The target, acyl-CoA transferase: MIVTHIRTTIRAYVVAMIKGSALVGSRVEASRARPLRRGELTSAFVYTPAEQSEDIDTDGSQNRRIRVKIDVVTKGEEDGRQDDLDGFALYVEQKFAADPHLGGLASATEYRSTDFAANTEGEKTLQVMSITYEVTAFTLNSDPETTL

The starting minibinder: NNYSSQILTKKQMEEIKKAMREELEEVKEELGLDQEELMEVAIELFGPDENIAGHLAEYEILSELAEEEEQ

Structure prediction before any mutation:
Amino acid sequence: MIVTHIRTTIRAYVVAMIKGSALVGSRVEASRARPLRRGELTSAFVYTPAEQSEDIDTDGSQNRRIRVKIDVVTKGEEDGRQDDLDGFALYVEQKFAADPHLGGLASATEYRSTDFAANTEGEKTLQVMSITYEVTAFTLNSDPETTL
Amino acid sequence: NNYSSQILTKKQMEEIKKAMREELEEVKEELGLDQEELMEVAIELFGPDENIAGHLAEYEILSELAEEEEQ
Repeated sequence: MIVTHIRTTIRAYVVAMIKGSALVGSRVEASRARPLRRGELTSAFVYTPAEQSEDIDTDGSQNRRIRVKIDVVTKGEEDGRQDDLDGFALYVEQKFAADPHLGGLASATEYRSTDFAANTEGEKTLQVMSITYEVTAFTLNSDPETTL
Repeated sequence: NNYSSQILTKKQMEEIKKAMREELEEVKEELGLDQEELMEVAIELFGPDENIAGHLAEYEILSELAEEEEQ
């Protein structure tokens, strides 16, 4: 039987949780990044770039603090685009607030930061907003798929 | 406050992207990668970090590579 690392399960859960917003609809993927293709609409990407873990007892269980990033990438064509991005951020924050344990996968979730960048000069103008959460999960060293 | 915002000029973005594209071109030639392989490697090579300007540059480069393939 193939088991799945807790980071993979968390990414998939968050993808499913944030689908349906006005800005991205179902265009949410569990990947670090991919190109926006010609004609493609604004999309979101969920990834886990970092994890800090500590042993929490003698049984080999770990406290994993997993950094979860949610990027939304869009072509910034109009003055109102920042408002759209803020609406997405609100949607994400509301989803985490309504499900702060990610269906039992996490002992805690905590908002960390939002970062925004745009290129104001160029033939194409992309914008990216990256929302960072820290997700805490407890796992056994021999079974990183299962939370305690 | 845990919010940051960077608005970059075209020159600033081109400087960041130049360094990243040079690294990609070196890897492409060393490993003999086609375009699809290069995009996958770029995603792995440019791991996300705390610098949002680098994230923006990565997305721009990947989008440009995808458009080149479609032409």

All structures and binding outcomes described here were predicted by computer, and none was measured in an experiment.

## Design 1: I43E, P48G, L65E

In the starting binder, the first template, the Ile43 backbone hydrogen-bonded to target Arg32, Pro48 lay against target Arg32, Tyr47 and Pro49, and Leu65 made no lasting contact. The set I43E, P48G and L65E was worth a look, because it severely impaired predicted binding. No reliable bound arrangement emerged. Glycine may have loosened the loop, but no single replacement could be blamed.

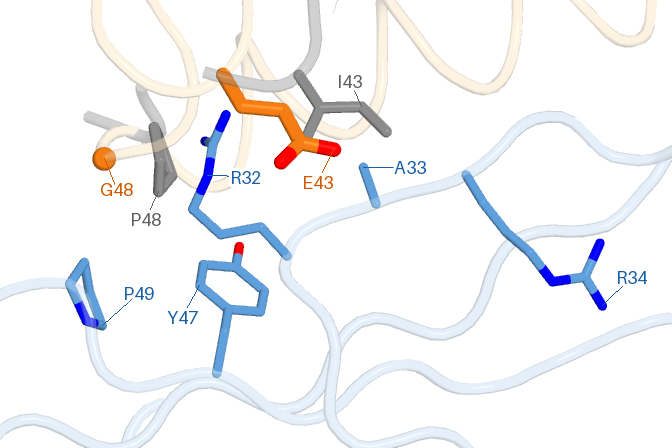
P48G and I43E laid onto the template's pose near target Arg32, Tyr47 and Pro49, with old side chains gray, new ones orange and target residues blue. Only one of the repeated predictions is pictured each time, with dashes for its possible hydrogen bonds; the description keeps to bonds found in a majority of the models.

## Design 2: E44D, L56Y

Binder Glu44 only grazed target Arg32, whereas Leu56, on helix 3, nestled among target Ala117, Ala118, Leu126, Gln127 and Val128. What E44D with L56Y did, basically, was reduce predicted binding sharply. The binder could not be placed with confidence, perhaps because tyrosine fitted the leucine's site poorly.

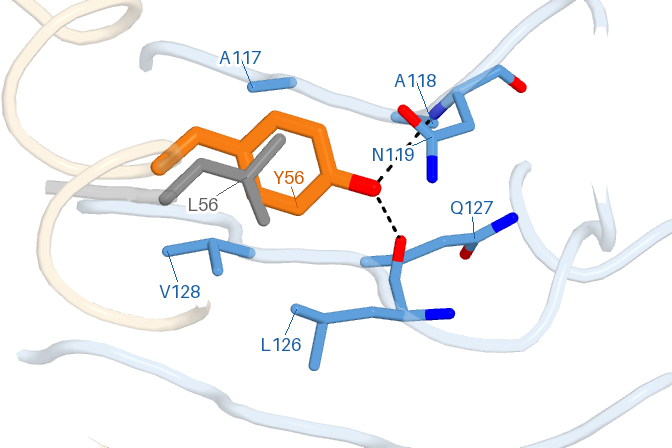
L56Y among target Ala117, Ala118, Leu126 and Val128.

## Design 3: L8Q, T9H

On the binder's strand, the Leu8 backbone hydrogen-bonded to target Ala118 and Thr120, while neighboring Thr9 brushed target Asn119 and Glu121. When L8Q and T9H were applied, modelled binding weakened greatly, leaving no convincing complex. Glutamine can make the same backbone bonds, so the contacts did not explain the loss.

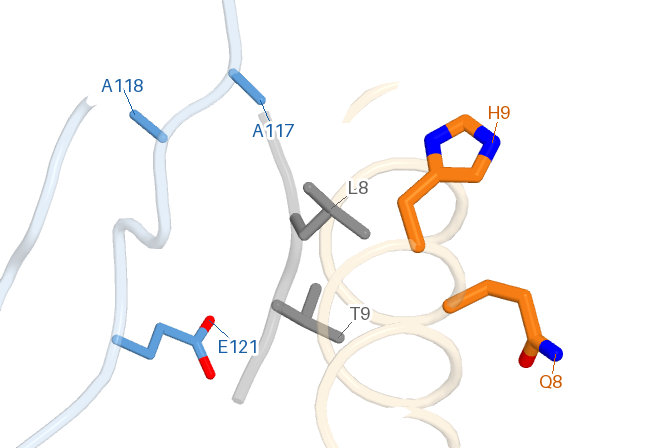
L8Q and T9H laid onto the template's pose, near target Ala117, Ala118 and Glu121.

## Design 4: I43Q

Binder Ile43, on helix 2, held target Arg32 through its backbone. I43Q was instructive, because it hardly moved predicted binding. Glutamine kept that bond, which needs no particular side chain, although binder Pro48 lost its packing against target Arg32 and Tyr47. The replacement was not kept.

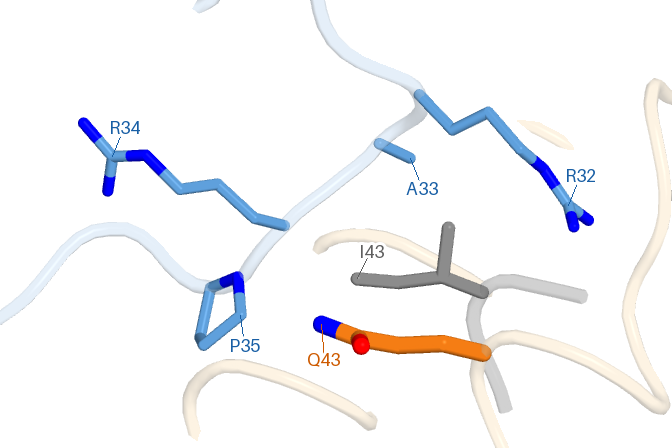
I43Q beside target Arg32 through Pro35.

## Design 5: P48Y, L56M

Binder Pro48 touched target Arg32, Tyr47 and Pro49, and Leu56 sat on the target strands carrying Ala117 and Val128. What P48Y with L56M did was cut predicted binding drastically. No dependable placement remained. Flexible methionine may have been a poor match for branched leucine, though the loop tyrosine could equally have been responsible.

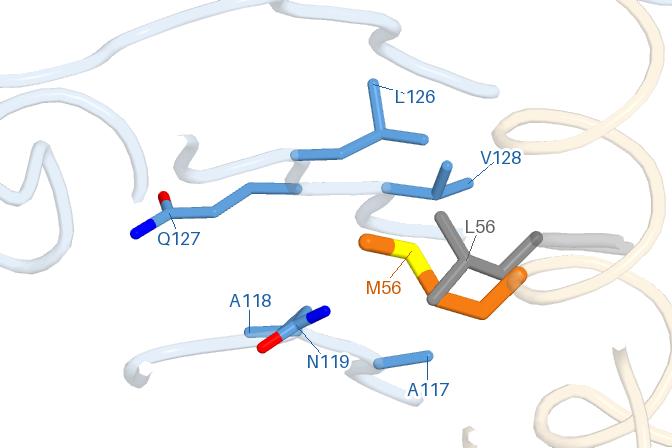
L56M among target Ala117, Leu126, Gln127 and Val128.

## Design 6: S4N, A53E, L56F

Binder Ser4 paired its backbone with target Thr114 and Phe116 and hydrogen-bonded to Asp115. Binder Ala53 skimmed target Ala117, part of the patch beneath Leu56. When S4N, A53E and L56F were applied, computed binding fell steeply, with no credible complex. Added bulk and charge near that patch were plausible causes, as was a disturbed strand.

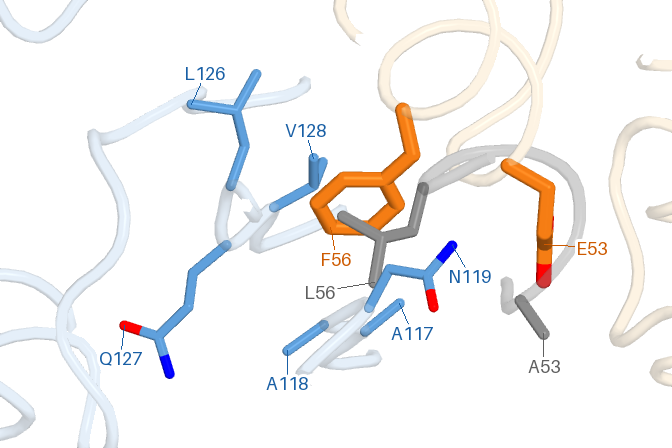
L56F and A53E near target Ala117, Leu126 and Val128.

## Design 7: P48H, S63V

Binder Pro48 rested on target Arg32, Tyr47 and Pro49, and Ser63, on helix 3, hydrogen-bonded to the backbone of target Leu36. P48H with S63V deserved attention, because it improved predicted binding.

Val63 packed against target Leu36, while His48 only grazed target Pro49. Target Arg32 exchanged its hydrogen bond to binder Ile43 for bonds to Gly47, His55 and Tyr59. A nonpolar neighbor probably suited Leu36, but neither replacement was tested alone. This design became the template.

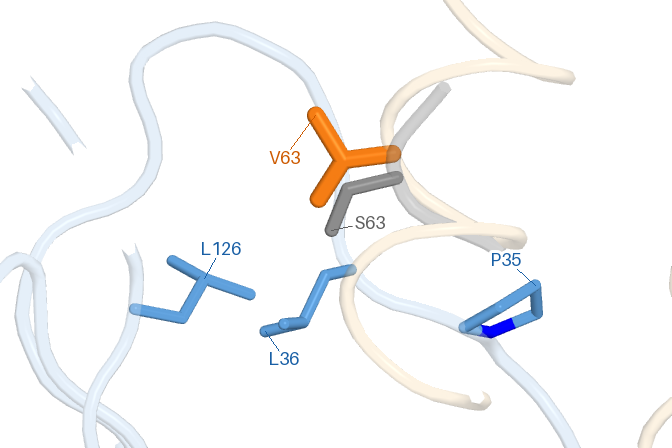
S63V beside target Pro35, Leu36 and Leu126.

## Design 8: H55R

Binder His55, on helix 3, hydrogen-bonded to target Arg32 and leaned on target Tyr47. What H55R did, basically, was boost predicted binding.

Arginine stayed against target Tyr47, hydrogen-bonded to it and to Ser130, and formed a salt bridge with target Asp71. Its longer, positively charged side chain apparently reached an acid that histidine had left unpaired, outweighing the lost contact between binder Tyr59 and target Val128. H55R joined the template.

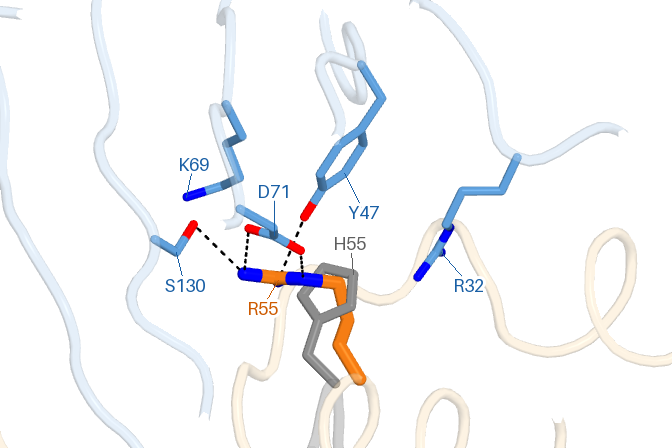
H55R with target Tyr47, Asp71 and Ser130.

## Design 9: Y59N, E67D

Binder Tyr59 touched target Arg32, Leu36, Phe45, Asp71 and Val73, hydrogen-bonding to the charged pair, and binder Glu67 formed a salt bridge with target Arg38. When Y59N and E67D were applied, modelled binding weakened. Asn59 reached only Val73, and Asp67 had no steady partner. Both were probably too short, though their effects were not separated, and the template stood.

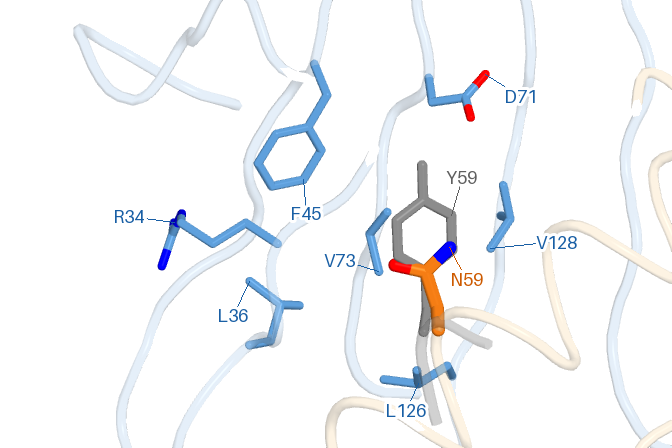
Y59N facing target Leu36, Phe45, Asp71 and Val73.

## Design 10: D49F

Asp49, in the binder loop before helix 3, scarcely met target Tyr47. D49F was worth a look, because it left predicted binding about level. Phenylalanine found no stable contact, suggesting that a hydrophobic ring gained nothing without a surface to cover. It was not carried forward.

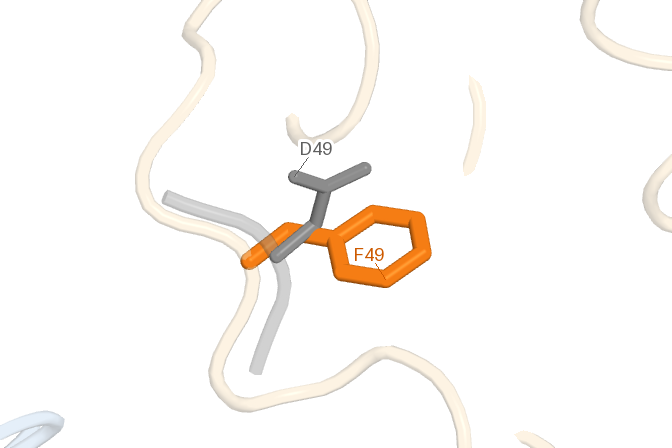
D49F, with no target residue close enough to draw.

## Design 11: I43Q, G47L, E50G

Binder Ile43 and the Gly47 backbone both engaged target Arg32, while binder Glu50 touched target Pro49 and paired with Arg67. What I43Q, G47L and E50G did was leave computed binding much as it was.

Gln43 hydrogen-bonded to the backbone of target Ala33, Leu47 brushed target Tyr47, and Gly50 made no lasting contact. Binder Asp49 gained a salt bridge to target Lys69. Gains and losses may have cancelled, and the template was unchanged.

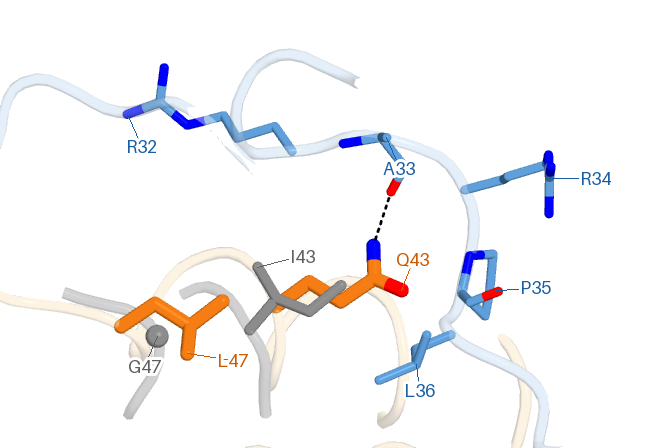
I43Q and G47L near target Arg32 through Leu36.

## Design 12: I52K

Binder Ile52, early in helix 3, covered target Asp115, Phe116, Ala117 and Val128. When I52K was applied, predicted binding weakened dramatically, and no trustworthy arrangement remained. Burying a charge on this largely nonpolar patch likely cost more than nearby Asp115 could repay.

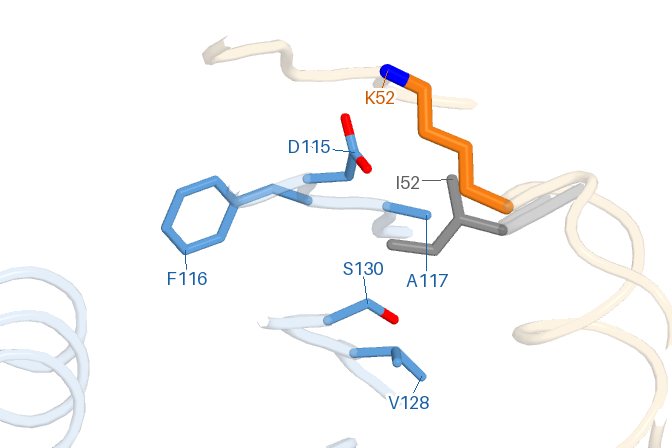
I52K by target Asp115, Phe116, Ala117 and Val128.

## Design 13: Q6F, M39I

Binder Gln6 paired its backbone with target Phe116 and Ala118, and Met39, on helix 2, touched target Pro35. Q6F with M39I was informative, because it barely shifted predicted binding. Those contacts survived and Phe6 added packing against target Ala117, but binder Arg55 let go of target Tyr47, possibly offsetting the gain. Neither replacement was kept.

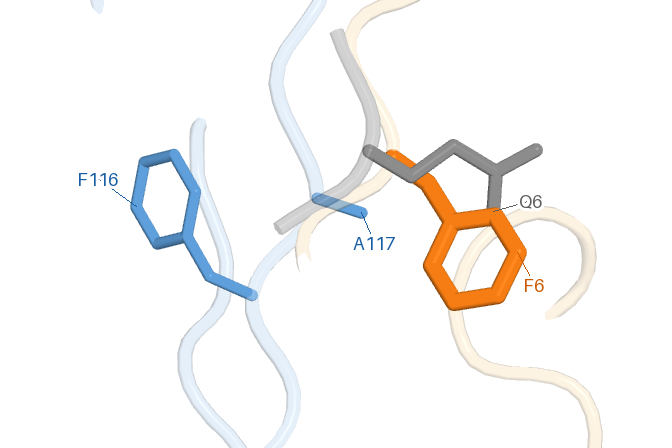
Q6F beside target Phe116 and Ala117.

## Design 14: I43Q, G47L, E58F

Binder Ile43, Gly47 and Glu58 all met target Arg32, through packing, a backbone hydrogen bond and a salt bridge, respectively. What I43Q, G47L and E58F did together was raise predicted binding.

Gln43 lay against target Ala33 and Tyr47. That tyrosine also gained packing from binder Leu47 and a hydrogen bond from binder Tyr59, while Phe58 merely skimmed target Arg32. Enclosing the tyrosine may have helped. However, I43Q and G47L had brought no gain alongside E50G, so adding Phe58, keeping Glu50, or both could have mattered. All three replacements entered the template.

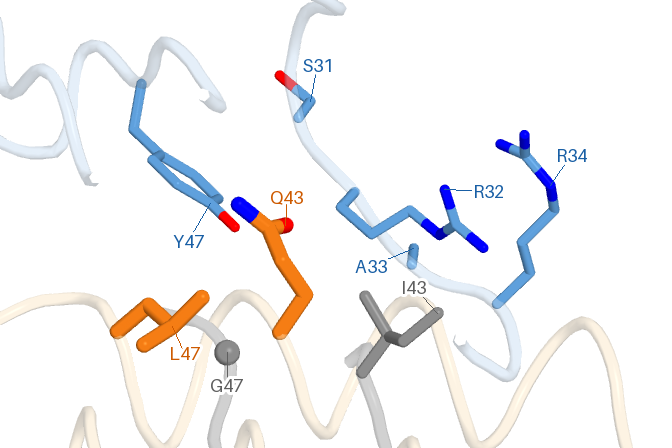
I43Q and G47L with target Arg32, Ala33 and Tyr47.

## Design 15: L56F

Binder Leu56 still sat among target Ala117, Ala118 and Leu126 through Val128. When L56F was applied alone, modelled binding dropped steeply. The ring stayed on the patch, trading target Gln127 for Asn119, but binder Tyr3, Met13 and Leu62 lost packing elsewhere. The site seemed to need leucine's shape, consistent with the earlier designs bearing tyrosine, methionine or phenylalanine. Leucine stayed.

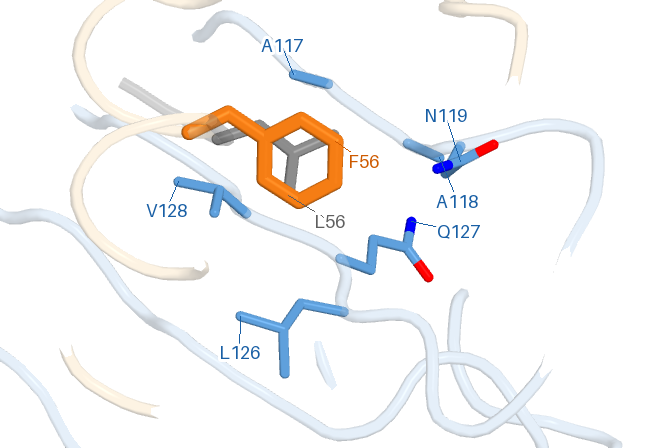
L56F among target Ala117, Asn119, Leu126 and Val128.

## Design 16: E69A

Binder Glu69, near the end of helix 3, touched target Pro35. E69A merited a look, because it left predicted binding essentially unmoved. Alanine gave up the contact, which was therefore probably dispensable. The template kept glutamate.

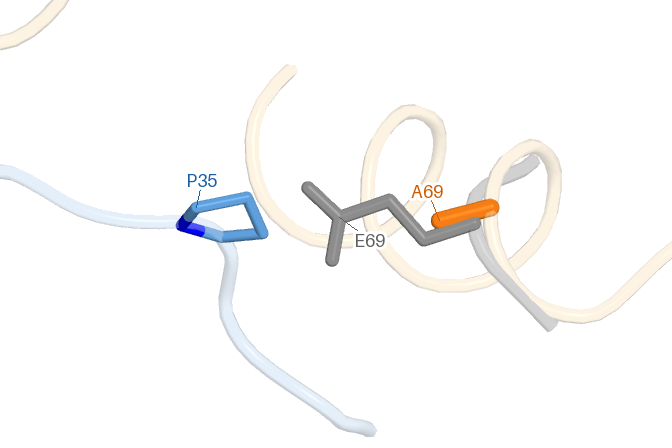
E69A near target Pro35.

## Design 17: I7Y

Ile7, on the binder's strand, rested against target Thr120. What I7Y did, basically, was leave predicted binding about where it was. Tyrosine also reached target Phe116 and Ala118, and the contacts did not reveal why this brought no benefit. It was not adopted.

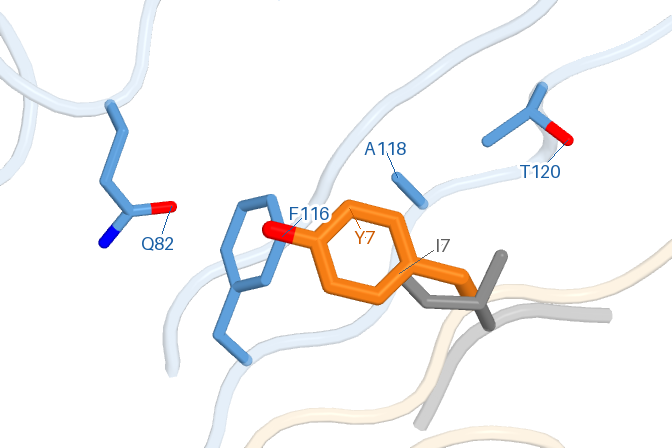
I7Y with target Phe116, Ala118 and Thr120.

## What the target favored

Design 14 was the best overall, with far better predicted binding than the start. It carried I43Q, G47L, P48H, H55R, E58F and S63V.

Its sequence: NNYSSQILTKKQMEEIKKAMREELEEVKEELGLDQEELMEVAQELFLHDENIAGRLAFYEILVELAEEEEQ

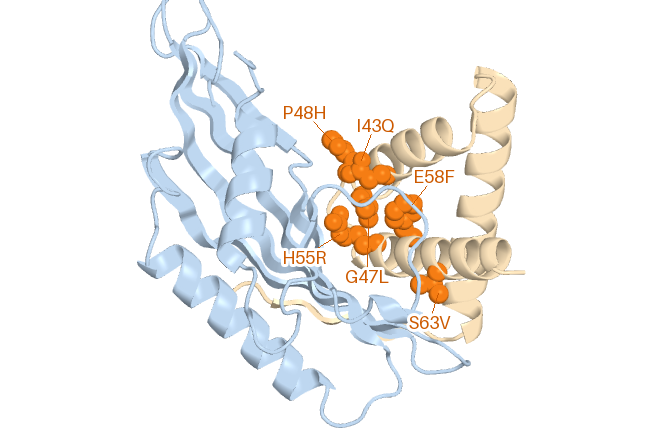
The final complex, with the target pale blue, the binder pale orange and side chains that differ from the start as orange spheres.

The predictions favored a binder strand whose backbone, at positions 4, 6 and 8, paired with the target between Thr114 and Thr120, together with a helix lying across the target's strands. On that helix they favored branched nonpolar Ile52 and Leu56 over target Ala117 and Val128, and a long, positive Arg55 reaching target Asp71.

Support for other binder positions came only from combined replacements: aromatic Tyr59 over target Phe45 and Val73, small nonpolar Val63 against target Leu36, Gln43 and Leu47 around target Tyr47, and glutamates at 50 and 67 facing basic target residues.

The predictions argued against lysine at binder position 52, against a ring or probably any other shape at 56, and against shortening 59 and 67 together. Extra aromatic bulk at binder positions 6, 7 or 49 brought no evident predicted gain.